The target is a bacterial phage tail assembly protein.

Target sequence: MEKITLEYPVEIDGQNYGELSMRRPVLRDMLIAEQKGGSDLKKESVTFSNLCEVTPEIIQALDMKDYKKLQAVYSGFLS

Starting antibody Fv, with heavy chain (HC) and light chain (LC) each numbered sequentially: VH: QVQLQQSGPDVVRPGVSVKISCKGSGYIFTNYYMHWVKQSHAKSLEWIGVINALNDKIKYNQKFKGKAAITVDKSSSTAYLELARLTSEDSAIYYCASQHLTTGNTYWGQGTSVTVSS VL: DIVLTQSPATLSVTPGDSVSLSCRASQTVGHNLHWYQQKSHESPRLLIKYALILMSGIPSRFSGSGSGTDFTLSINSVETEDFGMYFCQQSGAYPWTFGAGTKLELK

The predicted pose of the binder on its target:
């Protein structure tokens, strides 16, 4: 698990998220994202939702500066 | 939709350098890796290296260290491959390929022919 | 470097035949094995990513199977537009490597 501190916390349904934790991906995560379809960005957001164990709505509400942190953590798992 | 446009063919003498460009459009450049691949006349494909446009990290195939230099210009969404001290062994088609960071979807440029002729 | 061995080198078929192309890795790559098609004078085209996942826009007659070291690309009922070269590529370790290819040609 890698922790990501949100510079811009997200509030969804009265819940405040100031931090996310991302696990390493497995093939099932990619298969789930492919089932949802759509653009590369849409599939990526689904993948991050699964890896962080939060709803897609939370990922979709992230400031792009924080979203890039998720991308950086993910790419670090594959390096 | 992802589009990659490479610079035109080069015919050069041995010993000089060449710089190939690959301009991306239709996507957010920093969401993708940029790979370079060599295809020789024997149909063999060789991976040269990759740059992560998000964090600027580069990995090279050891075979191409000292031969190839990969760079990007994020403001123009353009990747570059520089090949140094060319010999006839460097004559090939060179492809750029853009790979999404998470989906792995990979999109290829049209290729750039490099011919080293004395 | 991980060596990918493709077999057969050439596959001569009649349209409508079903075929299987083999790719074997010298060490495990998990599911990090991808299949490309390359027609004459064209760029490689990704068909199947991560051994199993069909790319959008690729006909459903194409499928992939395998994991670890032994992988198969299957084409059910070959069509004339399918003739060309097929390469496997691994991303399980650096440097990334390609197989030498299988040529699919009209019998």
């Amino acid at each position: 698990m890698e922790k990501i501190t949100l510079e811009y916390p997200v509030e969804i349904d009265g819940q405040n998220y100031g931090e996310l934790s991302m696990r390493r991906p497995v093939l099932r995560d990619m298969l789930i994202a492919e089932q949802k379809g759509g653009s590369d960005l849409k599939k990526e957001s689904v993948t991050f939702s699964n890896l962080c164990e939060v709803t897609p709505e939370i990922i979709q509400a992230l400031d792009m500066k924080d979203y890039k942190k998720l991308q950086a953590v993910y790419s670090g798992f594959l390096s | 939709q992802v589009q990659l446009q490479q610079s035109g063919p080069d015919v050069v003498r041995p010993g000089v350098s060449v710089k190939i460009s690959c301009k991306g459009s239709g996507y957010i450049f920093t969401n993708y890796y940029m790979h370079w691949v060599k295809q020789s006349h024997a149909k063999s494909l060789e991976w040269i290296g990759v740059i992560n446009a998000l964090n600027d990290k580069i990995k090279y195939n050891q075979k191409f260290k000292g031969k190839a230099a990969i760079t990007v210009d994020k403001s123009s969404s353009t990747a570059y491959l520089e090949l140094a001290r060319l010999t006839s062994e460097d004559s090939a088609i060179y492809y750029c390929a853009s790979q999404h960071l998470t989906t792995g979807n990979t999109y290829w440029g049209q290729g750039t022919s490099v011919t080293v002729s004395s | 470097d991980i060596v990918l061995t493709q077999s057969p080198a050439t596959l001569s078929v009649t349209p409508g035949d079903s075929v299987s192309l083999s790719c074997r890795a010298s060490q495990t790559v998990g599911h990090n094995l991808h299949w490309y098609q390359q027609k004459s004078h064209e760029s490689p085209r990704l068909l199947i990513k991560y051994a199993l996942i069909l790319m959008s826009g690729i006909p459903s007659r194409f499928s992939g199977s395998g994991s670890g070291t032994d992988f198969t690309l299957s084409i059910n009922s070959v069509e004339t537009e399918d003739f060309g070269m097929y390469f496997c590529q691994q991303s399980g370790a650096y440097p990334w490597t390609f197989g030498a290819g299988t040529k699919l040609e009209l019998k």

Every structure and binding effect described here is predicted by computation, not measured.

HC T102, in CDR-H3, hydrogen-bonds to target E44 and rests against Y74. Is T102→V a neutral change for predicted binding?

Result: No, it's detrimental. Valine touches target E44, T47, F48 and Y74, with a backbone hydrogen bond to Y74, while HC L54 loses target K68. The wider contact may not make up for removing a hydroxyl beside charged E44.

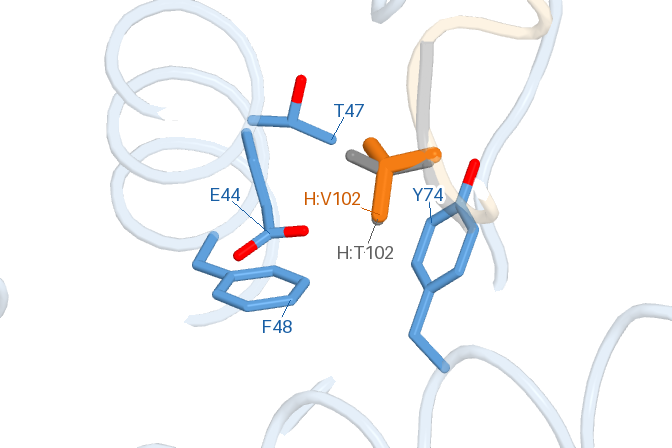
HC T102→V with target E44, T47, F48 and Y74, showing the old side chain in gray, the new in orange and the target's residues in blue. Throughout, dashed lines are the polar contacts of just the one model drawn; some don't hold up in repeat predictions, and the text doesn't count them.

HC Y32, in CDR-H1, hydrogen-bonds to target D40. Is Y32→Q bad news for predicted binding?

Result: No, it's good news, and this design becomes the incumbent. Glutamine makes no lasting contact itself, and the HC T102 bond to target E44 and the HC L54 contact with K68 disappear. But HC L101 now meets target Y74 and S75, and LC I53 reaches M30. Removing the ring may let neighboring loops settle better.

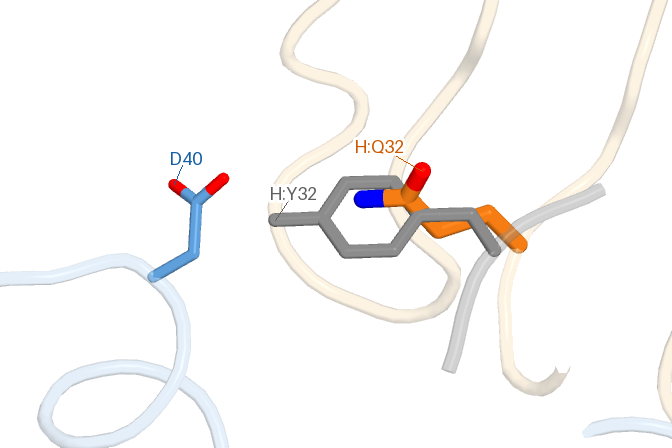
HC Y32→Q with target D40.

HC N52, in CDR-H2, hydrogen-bonds to target S75. What does N52→V do to modelled binding?

Result: It impairs binding. Valine only grazes S75 and has no polar group to offer the serine hydroxyl, which probably explains the loss.

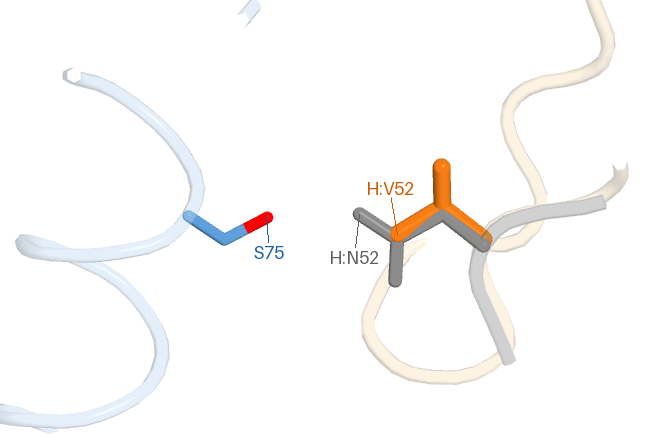
HC N52→V with target S75.

In the incumbent, HC T102 lies against target E44, F48 and Y74. Would T102→V be worth keeping in this setting?

Result: No, predicted binding declines. Valine adds target T47, and HC H100 gains a hydrogen bond to E44. Threonine had no steady bond to lose this time, so its advantage may lie in polarity more generally.

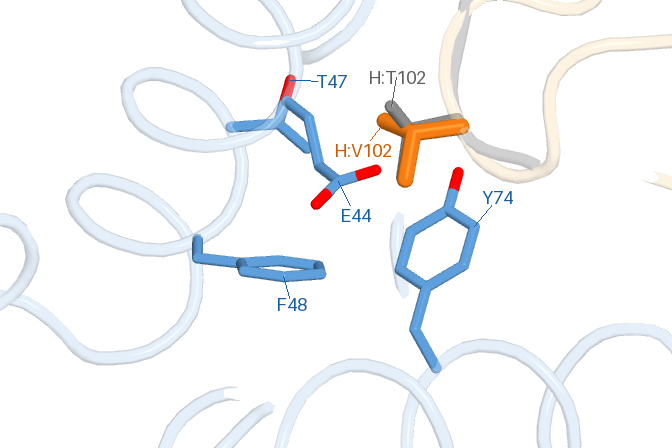
HC T102→V with target E44, T47, F48 and Y74.

LC A93, in CDR-L3, has no regular contact with the target. Is A93→G neutral in the model?

Result: Yes, about neutral, and the incumbent stays. Glycine makes no contact either, so the methyl group seems dispensable.

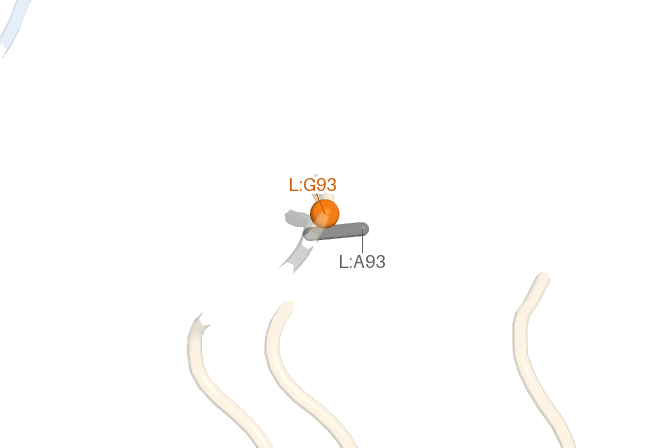
LC A93→G, with no target residue near enough to draw.

LC Y50, in CDR-L2, leans on target M30. Does Y50→R spell trouble for predicted binding?

Result: Yes, binding is worse. Arginine touches target L27 instead, and HC Y33 gains a hydrogen bond to S75. An aromatic ring probably suits this nonpolar patch better than a flexible, charged side chain.

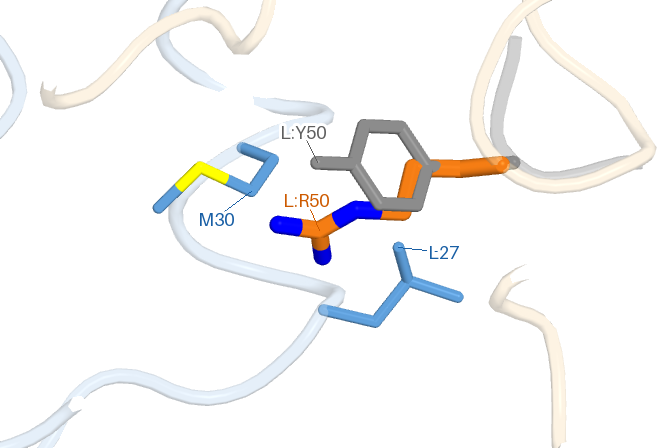
LC Y50→R with target L27 and M30.

HC L101, in CDR-H3, nestles against target Q71, Y74 and S75. How does L101→A affect computed binding?

Result: It weakens binding. Alanine just brushes target Y74 and L78. HC T102 trades F48 for T47 and bonds to E44, and HC Y33 bonds to S75, but these gains apparently cannot replace leucine's nonpolar bulk.

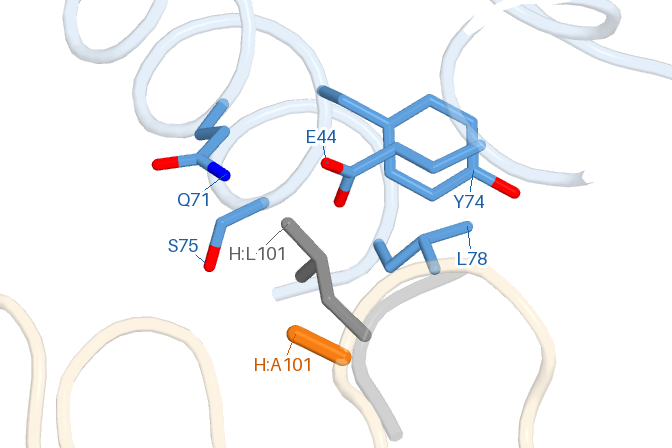
HC L101→A with target Q71, Y74, S75 and L78.

HC Y33, in CDR-H1, lightly touches target S75 and L78. If Y33→P were adopted, would it be worth keeping?

Result: No, predicted binding falls. Proline has no steady contact, HC L101 loses target Q71, and LC K49 no longer nestles against E34, although HC T102 bonds to E44. The ring may support its neighbors, or proline may distort the loop.

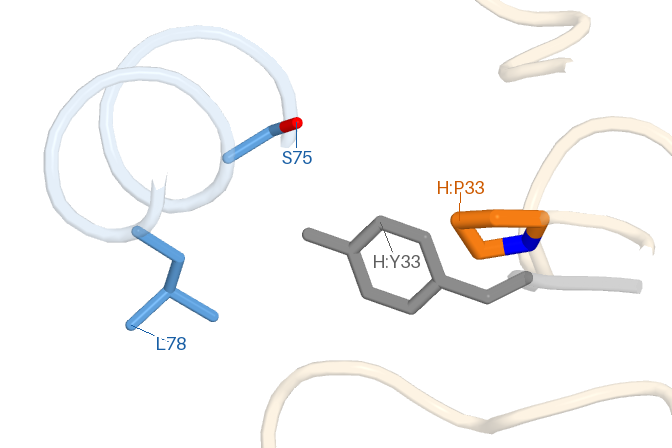
HC Y33→P with target S75 and L78.

Return to HC L101 and its contacts with target Q71, Y74 and S75. Is L101→R a neutral change in the model?

Result: No, it's severely detrimental. The complex can no longer be placed with confidence, so there are no new contacts to trust. A long, charged side chain probably fits poorly where leucine sits.

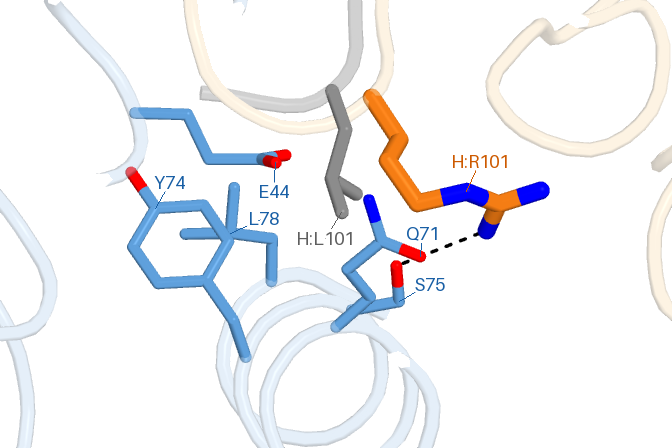
HC L101→R with target Q71, Y74, S75 and L78.

HC L54, in CDR-H2, rests on target Q71. May I ask whether L54→H is bad news for predicted binding?

Result: Yes, it's bad news. Histidine still rests on Q71, so the contacts do not explain the decline.

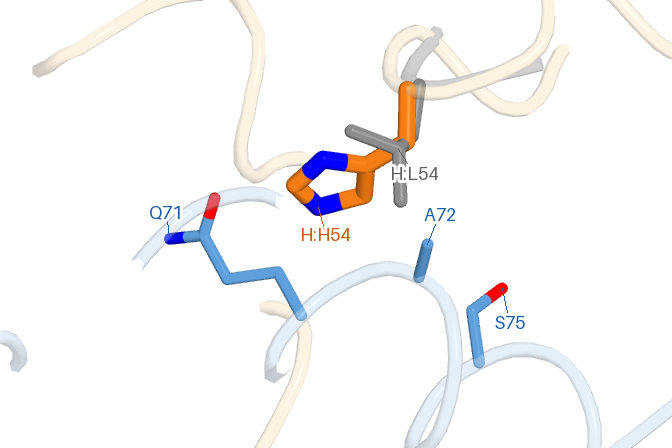
HC L54→H with target Q71, A72 and S75.

HC T103, in CDR-H3, hydrogen-bonds to target D40 and also touches K43. What does T103→I do to modelled binding?

Result: It impairs binding greatly. Isoleucine keeps only K43, and HC L101 loses target Q71, Y74 and S75, even as HC T102 gains T47 and bonds to E44 and Y74. A larger, nonpolar residue at this charged spot seems to unseat the loop.

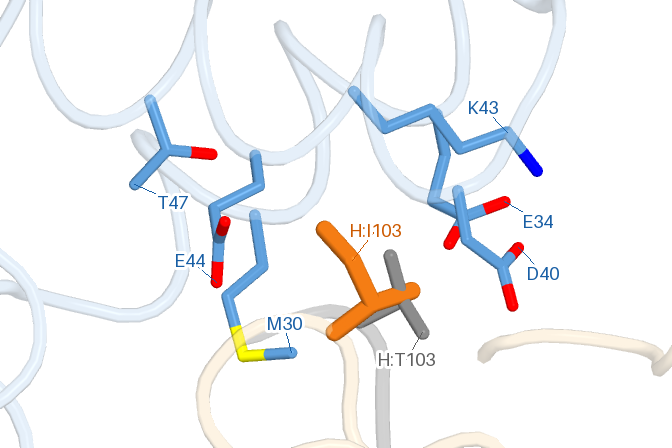
HC T103→I with target D40, K43 and E44.

HC Y107, at the end of CDR-H3, also hydrogen-bonds to target D40. Would Y107→I be worth keeping?

Result: Not especially; predicted binding barely changes, and the incumbent stays. Isoleucine makes no steady contact, and LC K49 sits less closely on target E34. The tyrosine's bond may be redundant, since other CDR-H3 residues also engage D40.

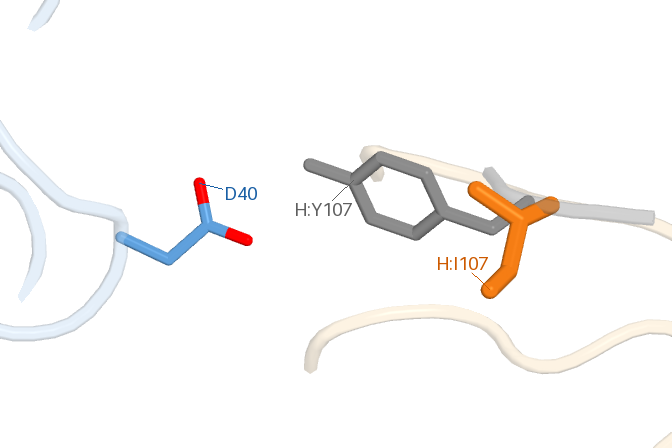
HC Y107→I with target D40.

HC F29, in CDR-H1, has no lasting contact with the target. Is F29→P neutral as far as predicted binding goes?

Result: No, it's beneficial, and this becomes the incumbent. Proline makes no contact either, but HC Y33 gains a hydrogen bond to target S75 and HC Y107 draws against D40. The effect looks indirect, perhaps a reshaping or stiffening of CDR-H1.

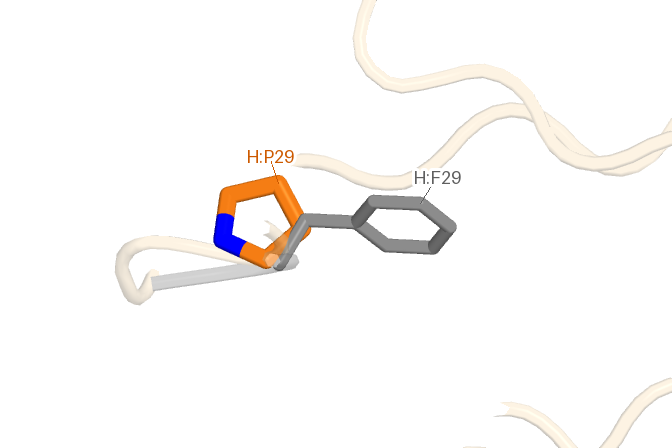
HC F29→P, with no target residue near enough to draw.

With that proline in place, HC T102 still touches target E44, F48 and Y74. Is T102→V bad news here?

Result: Yes, predicted binding worsens. Valine again adds target T47 and HC H100 bonds to E44, while HC Y107 loosens against D40. The two side chains are nearly the same shape, so the recurring preference points to threonine's hydroxyl.

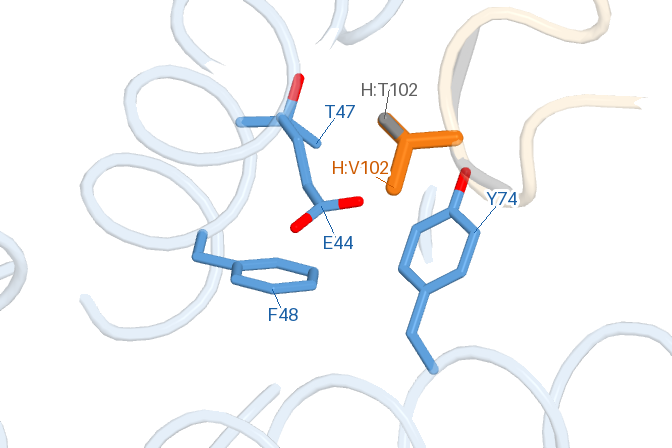
HC T102→V with target E44, T47, F48 and Y74.

HC H100, in CDR-H3, lies against target D40 and E44. How does H100→P affect computed binding?

Result: It leaves binding about unchanged and is not kept. Proline retains D40 but not E44, HC N31 loses target Q71, and LC Y50 gains L27. The histidine ring appears inessential.

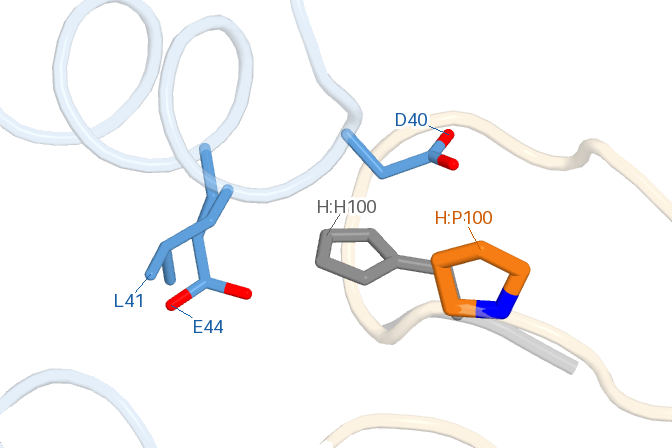
HC H100→P with target D40, L41 and E44.

HC N31, in CDR-H1, touches target Q71. If N31→D were adopted, would it earn its place?

Result: Not especially; predicted binding hardly moves, and asparagine stays. Aspartate only skims Q71, and HC Y107 eases away from target D40. Both close contacts seem to matter little.

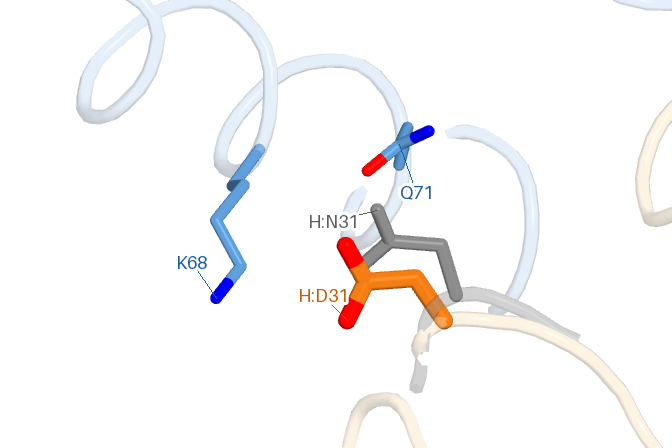
HC N31→D with target K68 and Q71.

HC Y27, in CDR-H1, rests against target L41. Is Y27→F a neutral change in the model?

Result: Yes, roughly neutral, and the incumbent stands. Phenylalanine has no steady contact, HC N31 loses target Q71, and HC Y107 loosens against D40. These contacts are probably peripheral.

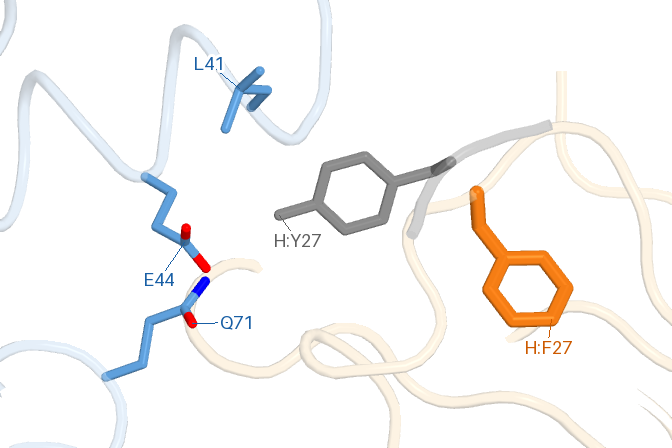
HC Y27→F with target L41, E44 and Q71.

HC L101 still sits against target Q71, Y74 and S75. Is L101→N bad news for predicted binding?

Result: Yes, very bad news. Asparagine only brushes target Y74, S75 and L78. HC T102 bonds to E44 and Y74 but loses F48, and HC Y107 loosens against D40. Asparagine is near leucine in size yet fares worse than alanine did on the earlier incumbent, suggesting that this site needs nonpolar character as well as bulk.

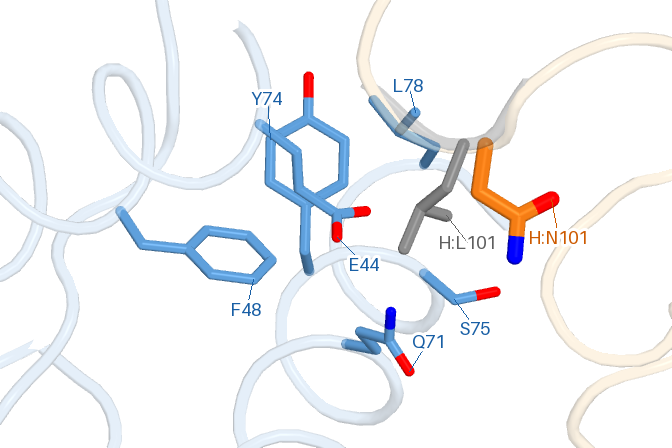
HC L101→N with target Q71, Y74, S75 and L78.

The best design carries HC Y32→Q and HC F29→P. It is predicted to bind far better than the start, with a confidently modelled interface.

Final sequence: VH: QVQLQQSGPDVVRPGVSVKISCKGSGYIPTNQYMHWVKQSHAKSLEWIGVINALNDKIKYNQKFKGKAAITVDKSSSTAYLELARLTSEDSAIYYCASQHLTTGNTYWGQGTSVTVSS VL: DIVLTQSPATLSVTPGDSVSLSCRASQTVGHNLHWYQQKSHESPRLLIKYALILMSGIPSRFSGSGSGTDFTLSINSVETEDFGMYFCQQSGAYPWTFGAGTKLELK

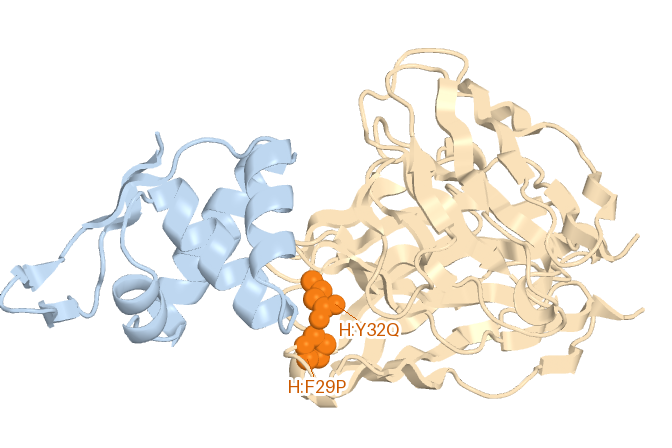
The final complex, with the target in pale blue, the binder in pale orange and the side chains that differ from the start as orange spheres.

So what does this target want? The predictions favor a binder that meets its helices with CDR-H3 at the center: nonpolar leucine at HC 101 against target Q71, Y74 and S75, threonine at HC 102 among E44, F48 and Y74, and a small polar threonine at HC 103 beside D40 and K43. Around these, they favor a hydrogen-bonding asparagine at HC 52 for target S75, tyrosine at HC 33, leucine at HC 54 against Q71, and an aromatic ring at LC 50 against M30. HC N105 bonds to target D40, LC K49 forms a salt bridge with E34, and LC H31 and I53 cover L27, M30 and L31, though no step tests these positions.

In CDR-H1, the predictions favor proline at HC 29 and glutamine at HC 32, neither of which steadily touches the target. HC 27, 31, 100 and 107 and LC 93 tolerate the changes tried. The models argue against shrinking HC L101 or making it polar or charged, against swapping the polar groups at HC 52, 102 and 103 for hydrocarbon, and against proline at HC 33, histidine at HC 54 or arginine at LC 50.